# Designing a minibinder for a CesT family chaperone

Our target was a CesT family type III secretion system chaperone from Pseudomonas.

Target sequence: MNAFATGQLEYSLKKLGYDAAALQALREEGYLLWKGKNDQTSLLVPSADLDALFVINTLSYIDPEHDGRLLALALHLNLSPVHTMSACIALDVEQNTLCLRYTHDLGGSGADTLLLALENAQALAEQVRQVIETFRRDQGRPSGQTSLSRQSSALMR

Starting binder: SKKLLKDFLKEQLEEAAEYVKNNPEISKYFSISFIKDMKEKLDKYLSSDDDDDELEKEVFRTPVFFLSLFNSFIKSQ

Structure prediction before any mutation:
């Protein structure tokens, strides 16, 4: 880590509207939350060298009993023929969530493009969520029971 | 090299476009308007000679990732 990388990170975050309290929270917690335009929230995590920012968007909660095929799809989607790609799909085993992790380089004009990167990552995550939703529906029992009263529907059988 | 990468991506984009044309059920998985937007950005990238614009590079990173994701998905079907 060096002072230039620390300065670029803080400059980038101040341009997004974070104040000193938020930057202190970042130093203490190791992450920040960024709310996008469509009620999406991204997790922002600096790299160890502070030269990049991981932008993490939750894609889906994973039921380990039923989502084995979805996890296999996620691994397959990570097979990239282009080594310059900055995103991957990852499993957070502590939260049982699939996440899209986008890596934004803070060097060069990176500080000036951070907002665009955040918006693009959230748009991509929304598209991947649609794929997941359809994949579950086409593979059998829908996992899109996000409505209230799923227990009530089962009782009416 | 960059030319080799762009030639590979052009082939991948042509394969993806042909698949979308021949498989209308793909709209269950991927928004057609999102595919069109990504294709427009990829076409710009593939025709560009300017390698040094960091803003342009950021604009194209997501479409390149999407193309790879899309082609991996259709091969899994």
């Amino acid at each position: 880590m060096n002072a230039f990388a620390t300065g670029q990170l803080e400059y980038s975050l101040k341009k997004l509207g974070y104040d000193a309290a938020a930057l202190q929270a970042l130093r203490e917690e190791g992450y920040l939350l960024w709310k996008g335009k469509n009620d999406q929230t991204s997790l922002l995590v600096p790299s160890a060298d502070l030269d990049a920012l991981f932008v993490i968007n939750t894609l889906s909660y994973i039921d380990p009993e039923h989502d084995g095929r979805l996890l296999a799809l996620a691994l397959h989607l990570n097979l990239s023929p282009v080594h310059t790609m900055s995103a991957c799909i990852a499993l957070d085993v502590e939260q049982n969530t699939l996440c899209l992790r986008y890596t934004h380089d803070l060097g060069g004009s990176g500080a000036d493009t951070l907002l665009l990167a955040l918006e693009n990552a959230q748009a991509l995550a929304e598209q991947v969520r649609q794929v997941i939703e359809t994949f579950r529906r086409d593979q059998g029992r829908p996992s899109g029971q996000t409505s209230l009263s799923r227990q009530s529907s089962a009782l009416m059988r | 090299s960059k030319k080799l990468l762009k030639d590979f991506l052009k082939e991948q984009l042509e394969e993806a476009a042909e698949y979308v044309k021949n498989n209308p059920e793909i709209s269950k998985y991927f928004s057609i308007s999102f595919i069109k937007d990504m294709k427009e950005k990829l076409d710009k990238y593939l025709s560009s000679d300017d390698d040094d614009d960091e803003l342009e590079k950021e604009v194209f990173r997501t479409p390149v990732f999407f193309l790879s994701l899309f082609n991996s998905f259709i091969k899994s079907q």

Every structure and binding effect here was computed, and none was measured.

## The binder's helices and loop

Round one changed the binder's phenylalanine 8 to tyrosine and serine 72 to alanine. Neither had known contacts, since the starting design could not be placed reliably on the target. The mutant was predicted to roughly match the parent, meaning the best design so far, which we kept. Tyr8 lay against the target's Pro81 and Val82, while Ala72 touched Leu77 and made a backbone hydrogen bond to His76, all without evident benefit.

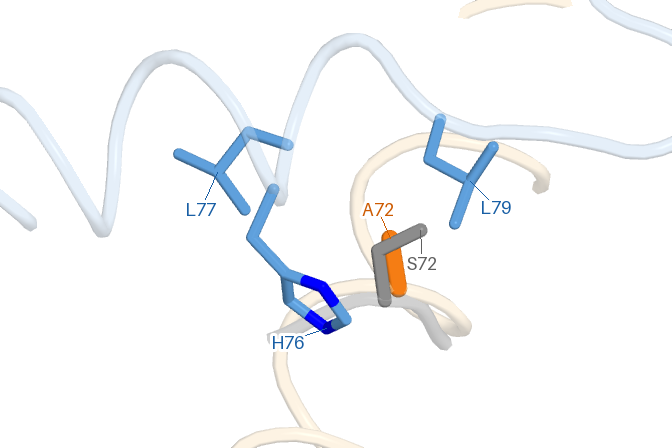
Serine 72 to alanine near the target's His76, Leu77 and Leu79, with the old side chain gray, the new one orange and target residues blue. Throughout, dashed lines are the polar contacts of just the one model drawn; the description keeps to bonds found in a majority of the models.

Round two changed phenylalanine 66 to arginine and lysine 75 to glutamate, both in helix 3 of that unplaced parent. On this prediction, binding would be weaker. The mutant found no reliable position either, leaving no contacts to explain why.

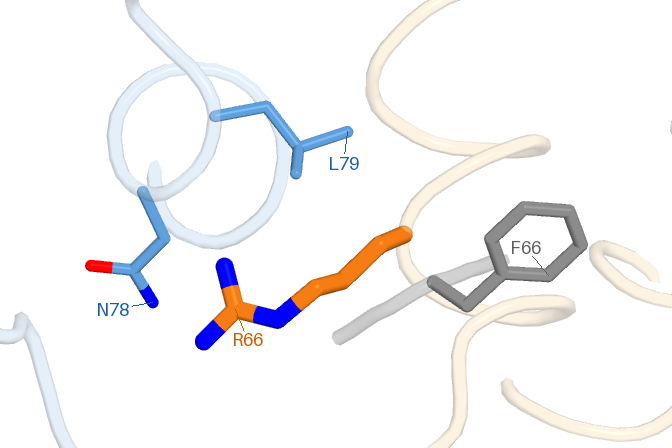
Phenylalanine 66 to arginine near the target's Asn78 and Leu79, with the old binder overlaid on the new pose.

Round three changed phenylalanine 30 to leucine in the loop and leucine 55 to tyrosine in helix 3, again without known contacts. Once these were made, the modelled interaction was undermined. Placement remained uncertain, and so did the cause.

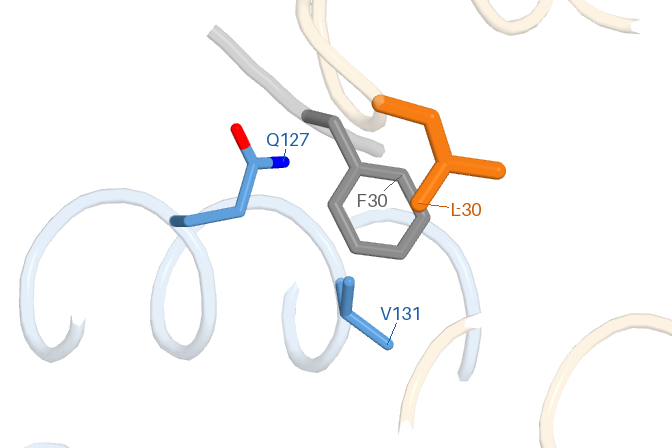
Phenylalanine 30 to leucine near the target's Gln127 and Val131, with the old binder overlaid on the new pose.

Round four changed lysine 36 to glutamate and aspartate 43 to glutamate, in helix 2 of the same parent. This binder was predicted to outbind the parent by far, and replaced it. It now docked convincingly, yet neither glutamate consistently touched the target. The effect may have been indirect, perhaps through helix stability or overall charge.

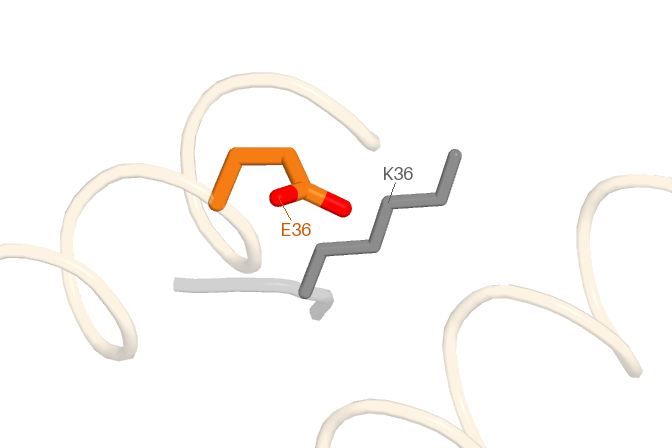
Lysine 36 to glutamate, with no target residue close enough to draw.

## Along the target's helices and strands

Round five changed tyrosine 29 to arginine and glutamate 58 to lysine. Tyr29 had rested on the target's Val131, Thr134 and Phe135, hydrogen bonding to Asp138 and, through its backbone, Gln127. Glu58 had hydrogen bonded to the target's Tyr102 and Asn120 and touched Leu116 and Ala117. Binding was predicted to be much weaker, and the binder lost its defined position. Removing an aromatic ring or reversing a charge could each have been responsible.

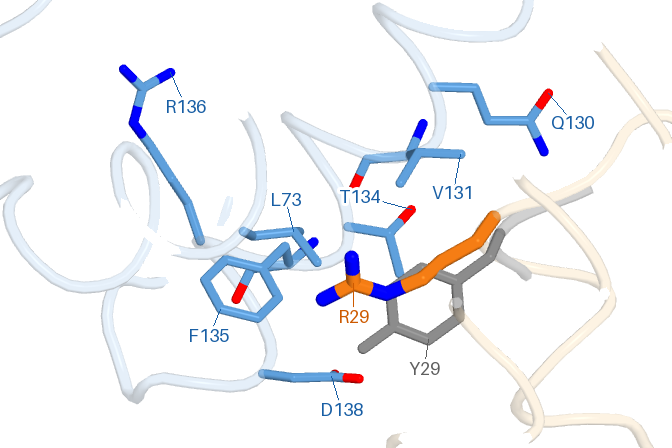
Tyrosine 29 to arginine, overlaid on the parent's pose, near the target's Val131, Thr134, Phe135 and Asp138.

Round six changed serine 72 to alanine and serine 76 to phenylalanine. Ser72 had made a backbone hydrogen bond to the target's His76, while Ser76 only grazed Leu73 and His76. With these mutations the modelled interaction was strengthened, giving us a new parent. Ala72 kept its bond and added the target's Leu77, and Phe76 settled against Leu73, His76 and Phe135. Together they probably covered a hydrophobic patch that serines suited poorly.

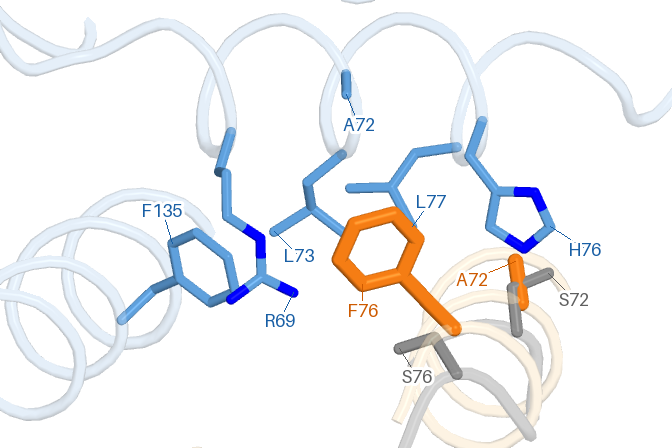
Serine 76 to phenylalanine and serine 72 to alanine near the target's Leu73, His76, Leu77 and Phe135.

Round seven changed arginine 61 to glutamate and phenylalanine 66 to valine. Arg61 had leaned on the target's Tyr102 and hydrogen bonded to the backbone of Thr103, while Phe66 lay against Gln127. The mutant was predicted to underperform the parent badly and had no dependable pose. Glutamate could not donate that bond, and valine offered less surface, so either may have hurt.

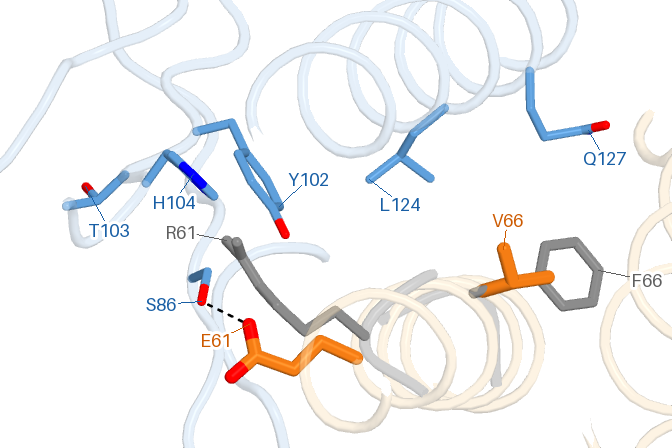
Arginine 61 to glutamate and phenylalanine 66 to valine near the target's Tyr102, Thr103 and Gln127.

Round eight revisited those contacts, changing arginine 61 to alanine and phenylalanine 66 to methionine. On this prediction, binding would again be far weaker, with no settled pose. So an added negative charge was not needed for the loss. Both rounds removed a hydrogen bond donor and a ring, and we could not separate the two.

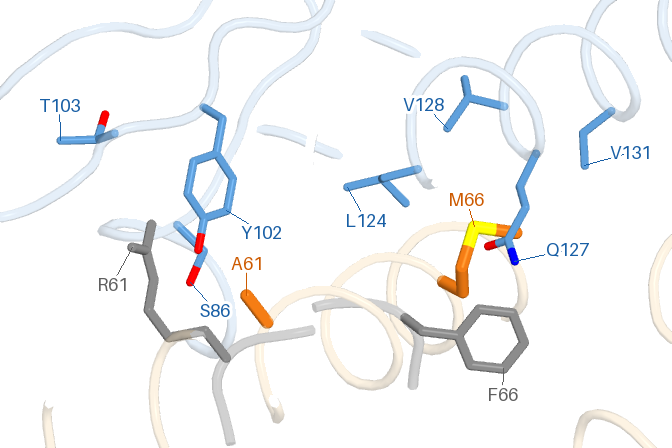
Arginine 61 to alanine and phenylalanine 66 to methionine near the target's Tyr102, Thr103 and Gln127.

Round nine changed lysine 28 to serine and phenylalanine 30 to methionine. Lys28 had formed a salt bridge with the target's Asp138 and backbone hydrogen bonds to Gln130 and Thr134, and Phe30 had covered Val131. The computed interaction was severely undermined, and docking became uncertain. The loop may have needed its charge pair, its ring or both.

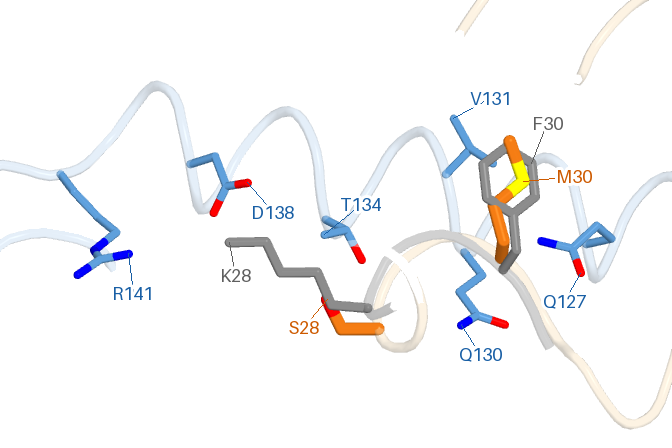
Lysine 28 to serine and phenylalanine 30 to methionine, overlaid on the parent's pose, near the target's Val131, Thr134 and Asp138.

## The face of helix 3 and its neighbors

Round ten changed leucine 55 to asparagine and glutamate 58 to glutamine. Leu55 had brushed the target's Thr113 and Leu116, while Glu58 hydrogen bonded to Tyr102 and Asn120. This binder was predicted to fall far short of the parent. Yet Asn55 hydrogen bonded to the target's Thr113, and Gln58 to Tyr102 and His104. Those bonds may not have made up for losing a charge and a hydrophobic side chain.

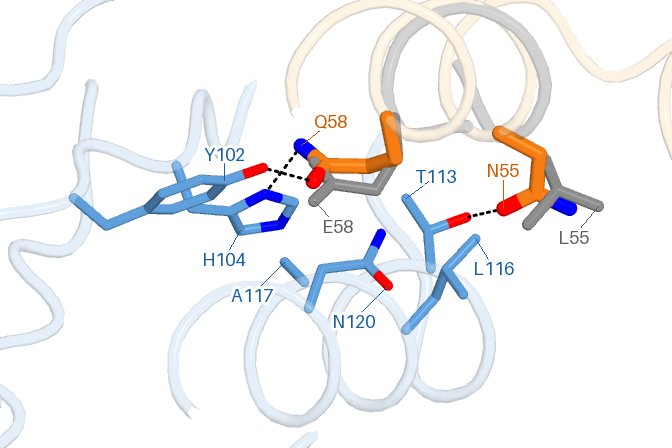
Glutamate 58 to glutamine and leucine 55 to asparagine near the target's Tyr102, His104, Thr113 and Asn120.

Round eleven changed phenylalanine 34 to leucine and phenylalanine 65 to asparagine. Phe34, in helix 2, had covered the target's Ala123, Leu124 and Gln127, and Phe65 had nestled against Ala87, Leu100 and Leu124. Predicted binding was much weaker. Leu34 only skimmed the target's Gln127, Asn65 retained just Leu124, and several hydrogen bonds elsewhere disappeared. The smaller side chains probably left hydrophobic surface unfilled.

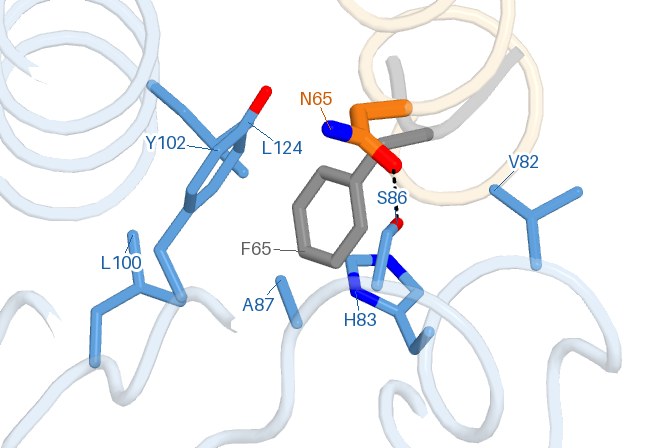
Phenylalanine 65 to asparagine near the target's Ala87, Leu100 and Leu124.

Round twelve changed phenylalanine 30 to leucine and alanine 72 to leucine. These had touched the target's Val131 and Leu77 respectively, with Ala72 also bonding to His76. Once both were changed, the modelled interaction suffered greatly. Leu72 contacted the target's Leu73, His76 and Leu77 but lacked the backbone bond. Leu30 hardly reached the target, and the binder's Lys28 lost its backbone bonds. Extra bulk on the helix or less in the loop may have shifted the binder.

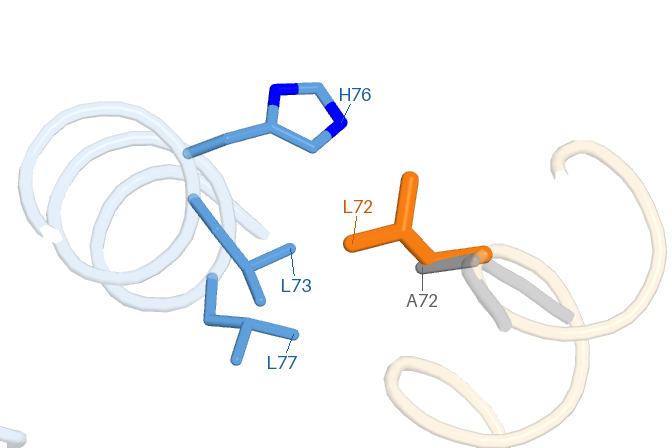
Alanine 72 to leucine near the target's Leu73, His76 and Leu77, with the old binder overlaid on the new pose.

Round thirteen changed leucine 55 to tyrosine and phenylalanine 65 to histidine, one barely in contact, the other seated on the target's Ala87, Leu100 and Leu124. The mutant was predicted to underperform the parent by a wide margin. Tyr55 spread over the target's Asp112, Thr113 and Leu116, while His65 hydrogen bonded to Ser86 but left Ala87 and Leu100. Like asparagine, histidine may have been too polar here, though neither was tested alone.

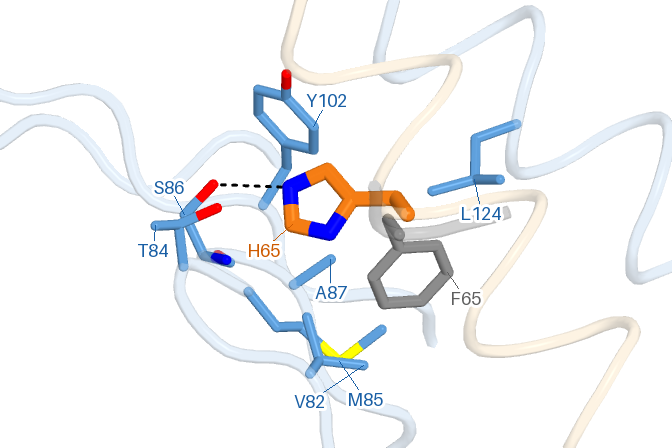
Phenylalanine 65 to histidine near the target's Ser86, Ala87, Tyr102 and Leu124.

Round fourteen changed glutamate 58 to lysine and serine 68 to threonine. Glu58 had its bonds to the target's Tyr102 and Asn120, and Ser68 lightly touched Ser80 and Val82. On this prediction, binding would be far weaker, and no reliable pose emerged. Every mutant lacking Glu58 had fared badly, suggesting that its carboxylate mattered, although each carried a second mutation.

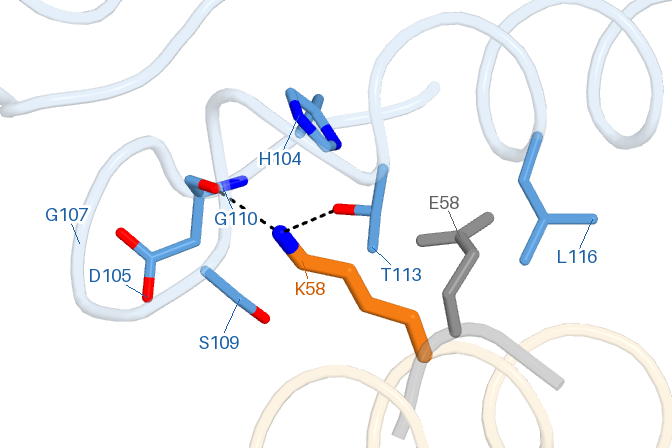
Glutamate 58 to lysine near the target's His104, Asp105, Thr113 and Leu116.

Round fifteen changed threonine 62 to alanine and valine 64 to asparagine. Thr62 had grazed the target's Tyr102 and Asn120, and Val64 had no consistent partner. With both made, the predicted interaction was strengthened, and this became the parent. Ala62 fitted against the target's Asn120 and Leu124, Asn64 just reached Val82, and the binder's Glu58 traded its bond to Asn120 for one to His104. A smaller, helix-favoring residue at 62 perhaps let the helix sit closer.

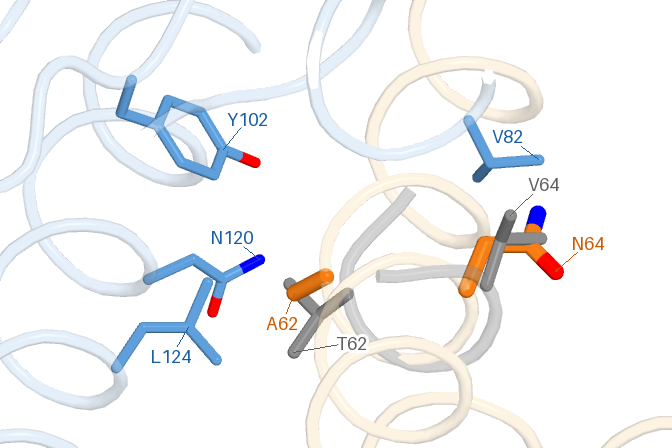
Threonine 62 to alanine and valine 64 to asparagine near the target's Val82, Tyr102, Asn120 and Leu124.

Round sixteen changed glutamate 54 to alanine and arginine 61 to lysine. Glu54 had touched the target's Gly107 and Gly108, while Arg61 contacted Ser86 and Tyr102 and bonded to the Thr103 backbone. This binder was predicted to outbind the parent, and we kept it. Ala54 still touched the target's Gly108, and Lys61 preserved the Tyr102 and Thr103 contacts while adding a salt bridge to Asp105. That pairing, or removing a nearby negative charge, plausibly helped.

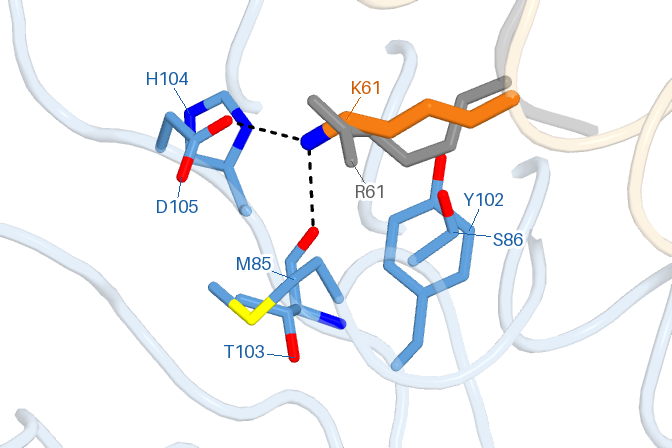
Arginine 61 to lysine near the target's Tyr102, Thr103 and Asp105.

## What the target wants

The best design combined the mutations from rounds four, six, fifteen and sixteen, and was predicted to bind far better than the start.

Final binder: SKKLLKDFLKEQLEEAAEYVKNNPEISKYFSISFIEDMKEKLEKYLSSDDDDDALEKEVFKAPNFFLSLFNAFIKFQ

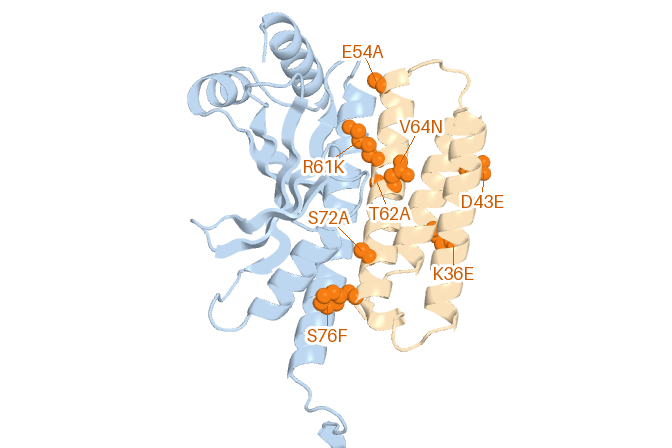
The final complex, with the target pale blue, the binder pale orange and side chains that differ from the start as orange spheres.

Remember that mutations came in pairs, so individual roles remained inferences. The predictions favored aromatic binder residues along the target's helices: Tyr29 and Phe30 over Val131, Phe34 and Phe66 against Gln127, and Phe76 by Leu73 and Phe135. They also favored Phe65 in the hydrophobic site formed by the target's Ala87, Leu100 and Leu124.

Around these, they favored three charged binder residues: Lys28 facing the target's Asp138, Glu58 facing Tyr102 and His104, and Lys61 facing Thr103 and Asp105. Small alanines suited binder positions 54, 62 and 72, and the glutamates at 36 and 43 were worth keeping despite lacking steady contacts.

The predictions argued against replacing those rings with smaller or polar side chains, removing or reversing those charges, and trading hydrophobic packing for an extra hydrogen bond.